# Mutations in a nanobody against ATP synthase subunit epsilon

The starting design is a 117-residue nanobody (VHH) modelled against a largely β-stranded face of F0F1 ATP synthase subunit epsilon from Actinomycetaceae.

Target: MLVEIVARSGPVWSGRADHVSVPSVNGAMGILPGHTPLMALLDAGPVEVRQGDGTVEVFDVDRGFVTVDSDHVYIVADGAGNGAARRGVAE

Starting design: EVQLVESGGGLVQPGRSLTLSCAASGFTVSTAPMGWYRQAPGKQRELVAAILRGLSVYADSVKGRFTISRDNAKNSIYLQMNSLRPEDTALYYCAALVRTPDFRLYWGQGTQVTVSS

Backbone model:
């Protein structure tokens, strides 16, 4: 699953992931490979990206939207903080 | 070079309709996430609607009144705004997510919509 996170200030992160959690306006929402096509609004909150090695990167984003289509995830936000919290948790 | 040019803004009475257009160059609109944002004086810019292929999303404040659409032949997106209210008064921006060479969010210059008696 390819993930692109982009804010008004520029690109935030790009890479492959096994799981992405996004701060949907209806609550946190998980995205796995094979997810059906989706577009949703995002609140301010954390985007969590789990990579194949179990590394988790976390990006605090402002409001925006997410699109999912054909294992391609675009996250577009009004703003995003730098930094990632890594967690060596595999699921 | 990526460019977005909005048009169709103006002064209208409450309850009337407007159609905004955004002509794109430097990329193909059918492949890019695109949207409309607005910013009223003294307020933060907010997402109004976004589109990618057959998927779309709307802010709750405009749902049922506004429709985003895409015309691939004209390489353009549109915002049909019906039942306009004074609170819809804002500068409306077209935005696109385009790879050059990294994905970036590109903005137009904006078109003013004023809803007043």
């Amino acid at each position: 699953m390819l993930v692109e996170i982009v804010a008004r200030s520029g690109p935030v992160w790009s890479g492959r992931a096994d799981h992405v959690s996004v701060p949907s306006v209806n609550g946190a929402m998980g995205i796995l490979p094979g997810h059906t096509p989706l577009m949703a609004l995002l609140d301010a909150g954390p985007v969590e990206v789990r990579q194949g090695d179990g590394t988790v990167e976390v990006f605090d984003v402002d409001r925006g939207f997410v699109t999912v289509d054909s294992d391609h995830v675009y996250i577009v936000a009004d703003g995003a903080g730098n930094g990632a919290a890594r967690r060596g948790v595999a699921e | 070079e990526v460019q977005l040019v909005e048009s169709g803004g103006g002064l209208v009475q409450p309850g009337r309709s407007l159609t905004l257009s955004c002509a794109a160059s430097g990329f193909t609109v059918s492949t890019a996430p695109m949207g409309w944002y607005r910013q009223a004086p003294g307020k933060q810019r907010e997402l109004v609607a976004a589109i990618l292929r057959g998927l779309s999303v709307y802010a709750d404040s405009v749902k049922g009144r506004f429709t985003i659409s895409r015309d691939n032949a004209k390489n353009s997106i549109y915002l049909q705004m019906n039942s306009l209210r004074p609170e819809d008064t804002a500068l409306y921006y077209c935005a696109a997510l385009v790879r050059t060479p990294d994905f970036r969010l590109y903005w137009g210059q904006g078109t003013q919509v004023t809803v007043s008696s």

Numbering is sequential along each chain, not by an antibody scheme. Binder P33, L47 and A50 gather around target F65. In CDR2, L55 and V57 cover target P37 to L41, L52 meets target T67, and R53 pairs with target D69. CDR3 lies across target E4, V6, P11, Y74 and V76, while framework W107 rests against target R8.

All structures and effects on binding described here are computed, not measured. Each mutant is made from, and compared with, the parent sequence, meaning the best design so far.

## Y58->R

Binder Y58, in CDR2, only grazes target L41. With arginine here, predicted binding is reduced. The mutant cannot be placed reliably on the target, and so faint an original contact does not explain the loss.

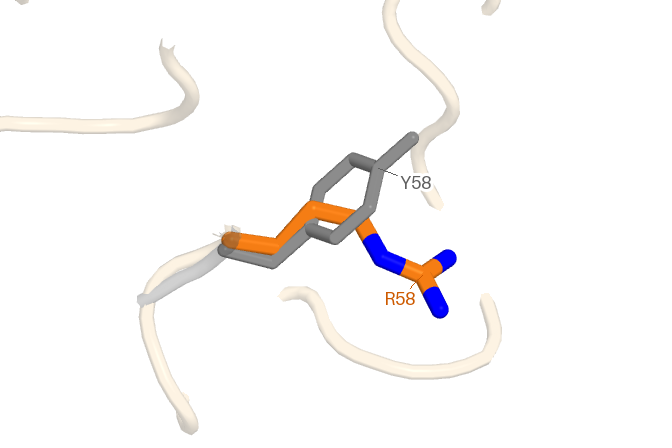
Y58->R laid onto the parent's pose, with the old side chain gray and the new one orange; target residues, blue in close-ups, are too distant to appear here. The close-ups each come from a single predicted structure, whose polar contacts are dashed; the text goes by what most predictions agree on, which may be fewer bonds.

## V57->F

Binder V57 sits against target M39, A40 and L41. Phenylalanine reduces predicted binding and leaves no dependable pose. Its ring may be too large for a spot where valine already meets the target strand.

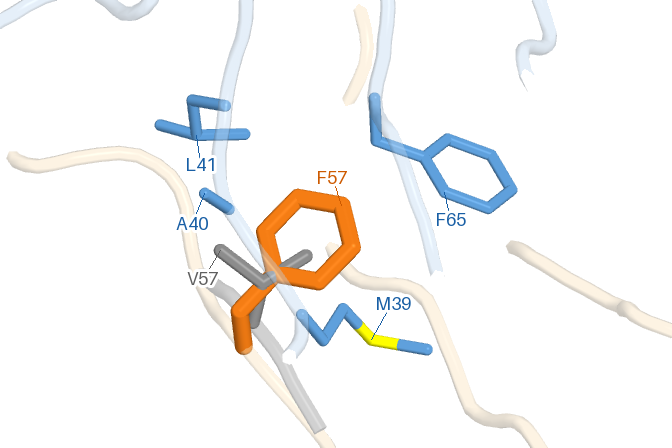
V57->F laid onto the parent's pose, beside target M39, A40, L41 and F65.

## A59->Y

The small binder A59 just reaches target L41. Predicted binding is improved with tyrosine, and this mutant becomes the parent sequence. Y59 lies against target R63 and hydrogen-bonds to it. A larger side chain probably makes better use of the space at this edge of the interface.

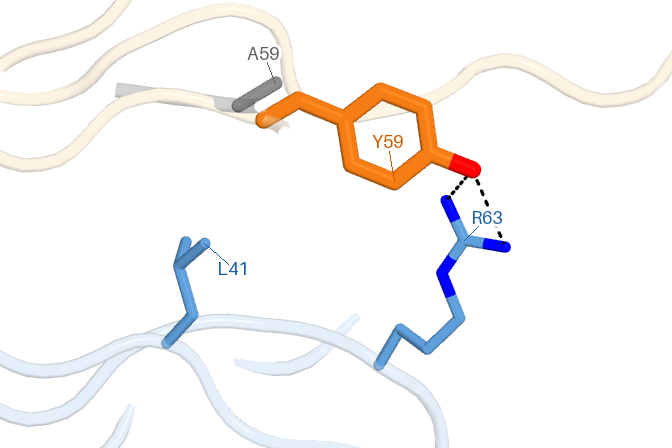
A59->Y with target L41 and R63.

## G54->S

Binder G54, in CDR2, has no consistent contact with the target. Serine greatly reduces predicted binding, and the pose becomes uncertain. The contacts offer no explanation, though replacing a flexible glycine might disturb the loop in this particular sequence.

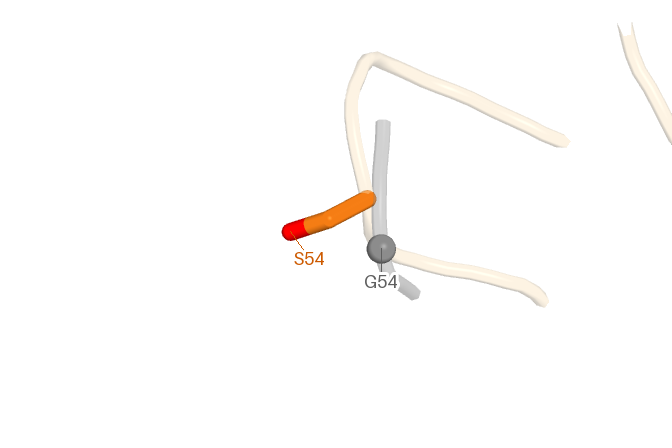
G54->S, with no target residue near enough to draw.

## Y58->R + F103->Y

Binder Y58 brushes target L41, and F103 in CDR3 leans on target E4 and Y74. Together, the mutations sharply reduce predicted binding. No reliable pose emerges. Y58->R was unfavorable alone in the earlier parent, but the effect of the added hydroxyl at 103 cannot be separated out.

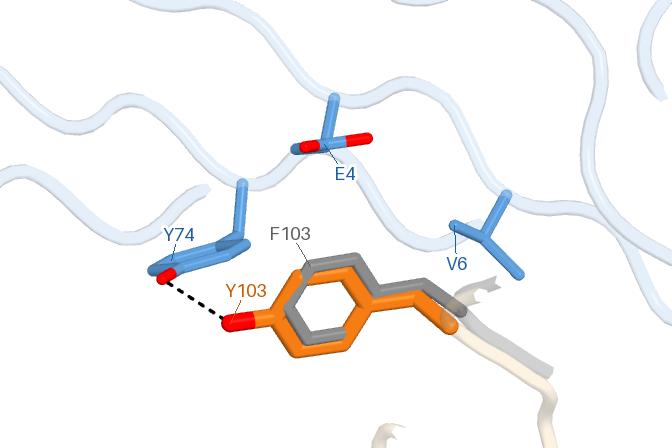
F103->Y with target E4, V6 and Y74.

## R53->G + R104->K

Binder R53 forms a salt bridge with target D69, while binder R104 rests on target P11. Predicted binding is reduced in the double mutant.

G53 makes no lasting contact, and K104 only skims target V6. Binder L47 gains contact with target G64, and binder Y59 trades its hydrogen bond to target R63 for one to the backbone of target L42, also packing against target L41. Losing the salt bridge and the proline contact plausibly outweighs these gains, although neither mutation is isolated.

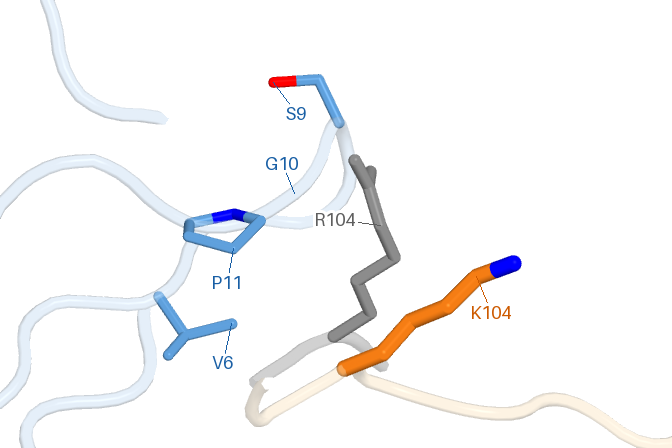
R104->K with target V6, S9, G10 and P11.

## I51->L

Binder I51 makes only a marginal contact with target M39. Swapping it for its isomer leucine reduces predicted binding, with no trustworthy pose. The different branching may alter how CDR2 is supported, but target contacts alone do not account for the result.

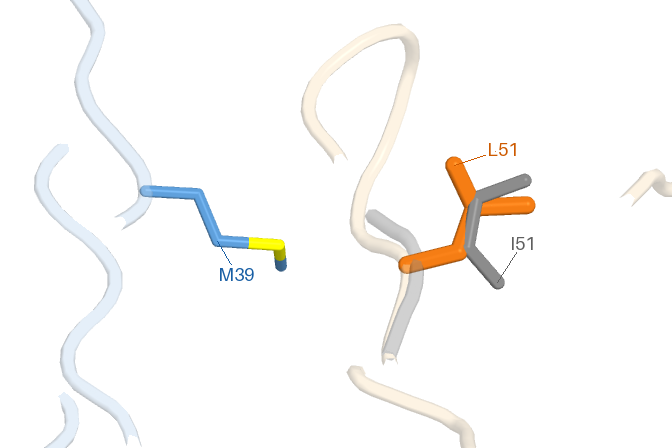
I51->L laid onto the parent's pose, near target M39.

## A50->L

The methyl group of binder A50 lies against target F65. With leucine, predicted binding is greatly reduced. The complex cannot be modelled with confidence, probably because there is little room beside the target ring for a longer side chain.

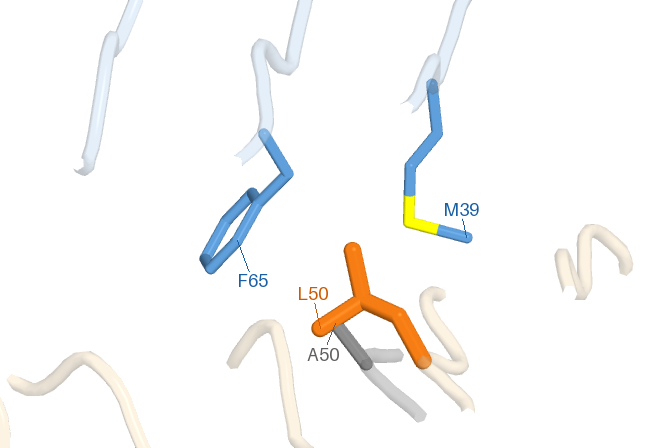
A50->L with target M39 and F65.

## V57->Y + L97->M

Binder V57 covers target M39 to L41, and binder L97 touches target V6 and Y74. This pair brings a large reduction in predicted binding and an unresolved pose. Crowding by a ring at 57 would agree with V57->F, though the methionine may also contribute.

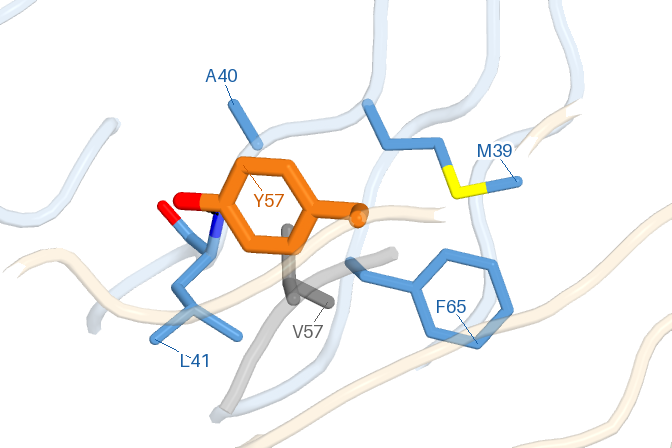
V57->Y with target M39, A40, L41 and F65.

## L97->F

Here binder L97, which contacts target V6 and Y74, changes alone. Predicted binding is reduced. F97 keeps both partners and adds target E4 and V76, while binder R99 comes against target Y74. The extra contacts do not explain the loss; a rigid ring may simply fit this surface less comfortably than leucine.

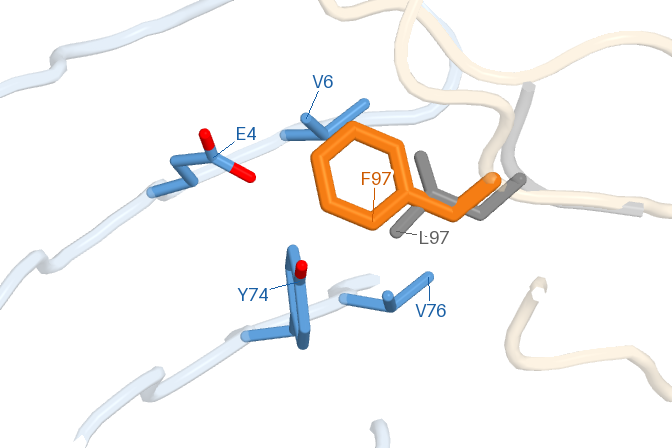
L97->F with target E4, V6, Y74 and V76.

## A32->N + L52->H

Binder A32, in CDR1, has no stable target contact, and binder L52 sits against target T67. Predicted binding is greatly improved, so both mutations join Y59 in the parent sequence.

H52 hydrogen-bonds to target T67 and packs against target M39, T67 and Y74. Binder P33 also gains contact with target T67, while N32 still has no regular partner. Histidine seems to suit this mixed patch, offering a flat ring for packing and a nitrogen for the threonine hydroxyl. An indirect contribution from N32 remains possible, so the gain belongs to the pair.

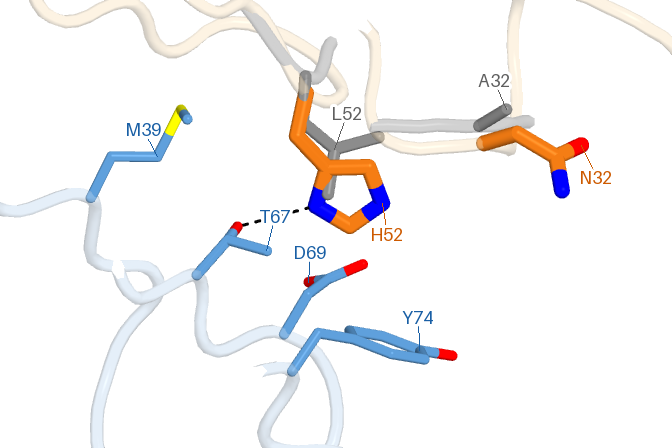
A32->N + L52->H with target M39, T67, D69 and Y74.

## A50->Y + H52->Y

Binder A50 touches target F65, and binder H52 engages target M39, T67 and Y74. Placing tyrosine at both sites strongly reduces predicted binding, and no convincing pose is found. Excess bulk at 50 would match A50->L, but removing the histidine could matter as well.

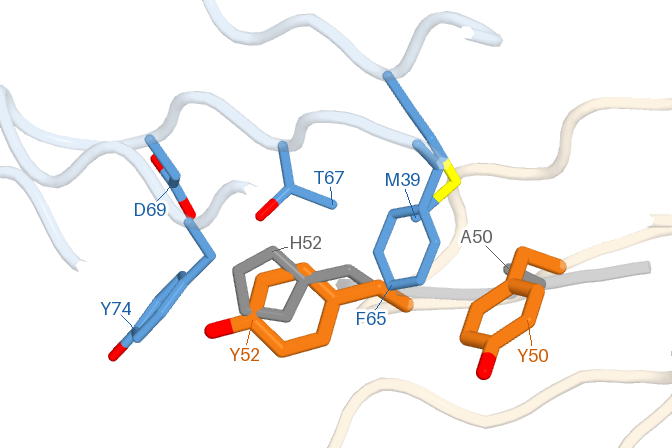
A50->Y + H52->Y with target M39, F65, T67, D69 and Y74.

## L55->W + F103->H

Binder L55 spans target P37, L38 and M39, and binder F103 meets target E4 and Y74. The result is reduced predicted binding.

W55 keeps the same partners. H103 hydrogen-bonds to target E4 but no longer packs against target Y74, which also loses binder P33 and H52. Binder L47 reaches target G64, and binder Y59 shifts its hydrogen bonding from target R63 to the backbone of target L42 and G64. Poorer coverage of target Y74 is a plausible cause, and either mutation could be responsible.

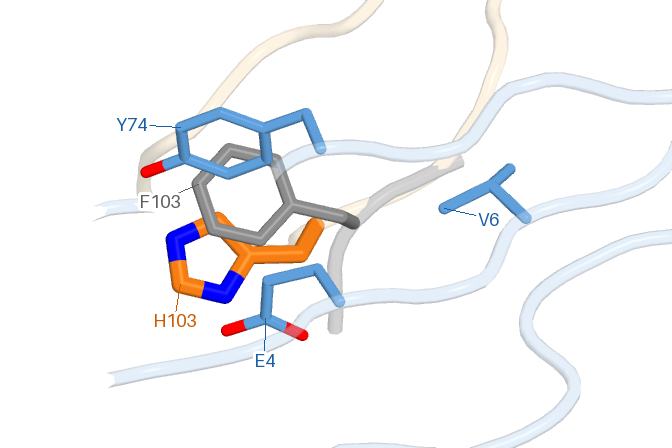
F103->H with target E4, V6 and Y74.

## G54->S with N32 and H52 present

Binder G54 still lacks a steady target partner in the current parent sequence. This time serine leaves predicted binding essentially unchanged, and it is not kept. S54 gains no consistent contact. The contrast with its earlier result suggests that tolerance here depends on the surrounding sequence.

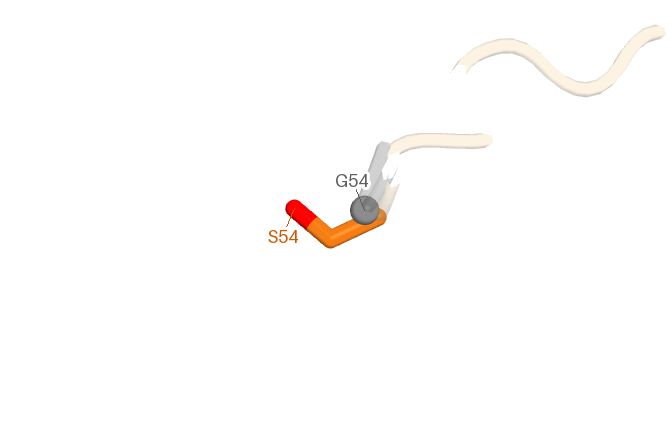
G54->S, with no target residue within drawing distance.

## I51->M

Binder I51 lightly touches target M39. Predicted binding is about the same with methionine, so isoleucine stays. M51 makes the same faint contact, and binder R45 now packs against target R8. An unbranched chain may adapt to this position more easily than leucine does.

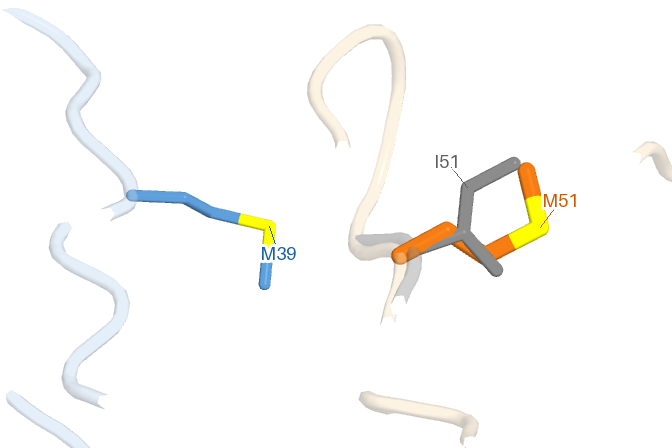
I51->M with target M39.

## Y59->I

Binder Y59 packs against and hydrogen-bonds to target R63. Isoleucine improves predicted binding and enters the parent sequence. I59 only grazes target L41, while binder R45 gains packing against target R8, despite their like charges. These contacts do not readily explain the gain. Since both tyrosine and isoleucine are steps up from alanine, nonpolar bulk or support for the binder's own strand may matter more than the hydrogen bond.

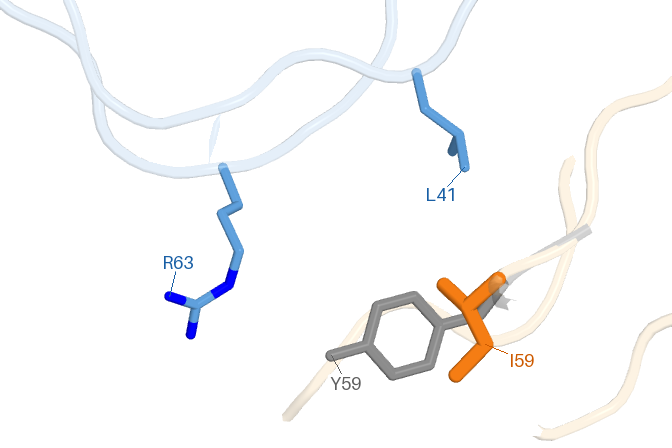
Y59->I with target L41 and R63.

## The resulting design: A32->N + L52->H + Y59->I

The best design overall carries these three mutations. Its predicted binding is greatly improved over the start, and its interface is modelled with confidence.

Final design: EVQLVESGGGLVQPGRSLTLSCAASGFTVSTNPMGWYRQAPGKQRELVAAIHRGLSVYIDSVKGRFTISRDNAKNSIYLQMNSLRPEDTALYYCAALVRTPDFRLYWGQGTQVTVSS

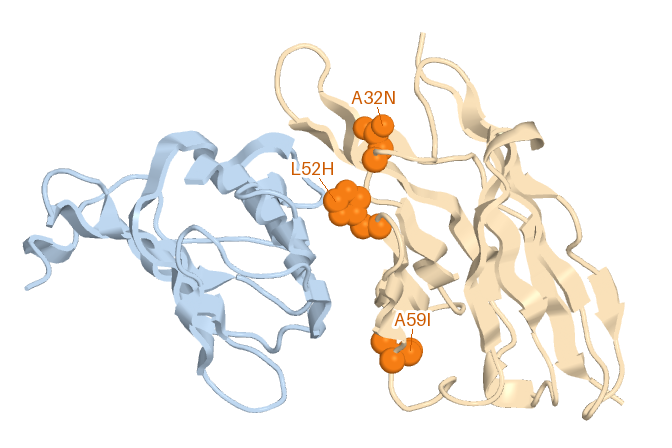
The final complex, with the target pale blue, the binder pale orange and side chains that differ from the start as orange spheres.

## What this target wants from a binder

The predictions favor close packing over target M39, F65, T67 and Y74. On the binder, that means a small A50 against target F65, a compact V57 along target M39 to L41, and L97 and F103 around target Y74. They favor histidine at 52, introduced together with N32, which combines packing with a hydrogen bond to target T67. At binder position 59, isoleucine is preferred over tyrosine, and tyrosine over alanine.

The favored design also keeps binder L55 on target P37 to M39, the salt bridge from binder R53 to target D69, and binder R104 against target P11, although these are tested only in pairs. Binder P33, L47, L105 and W107 supply further modelled packing and are never varied.

The predictions argue against bulk at binder position 50, aromatic rings at 57 or 97, leucine at 51 and arginine at 58, and glycine remains the safer choice at 54. Added contacts or hydrogen bonds do not by themselves improve predicted binding, so the fit of each side chain appears to be the better guide.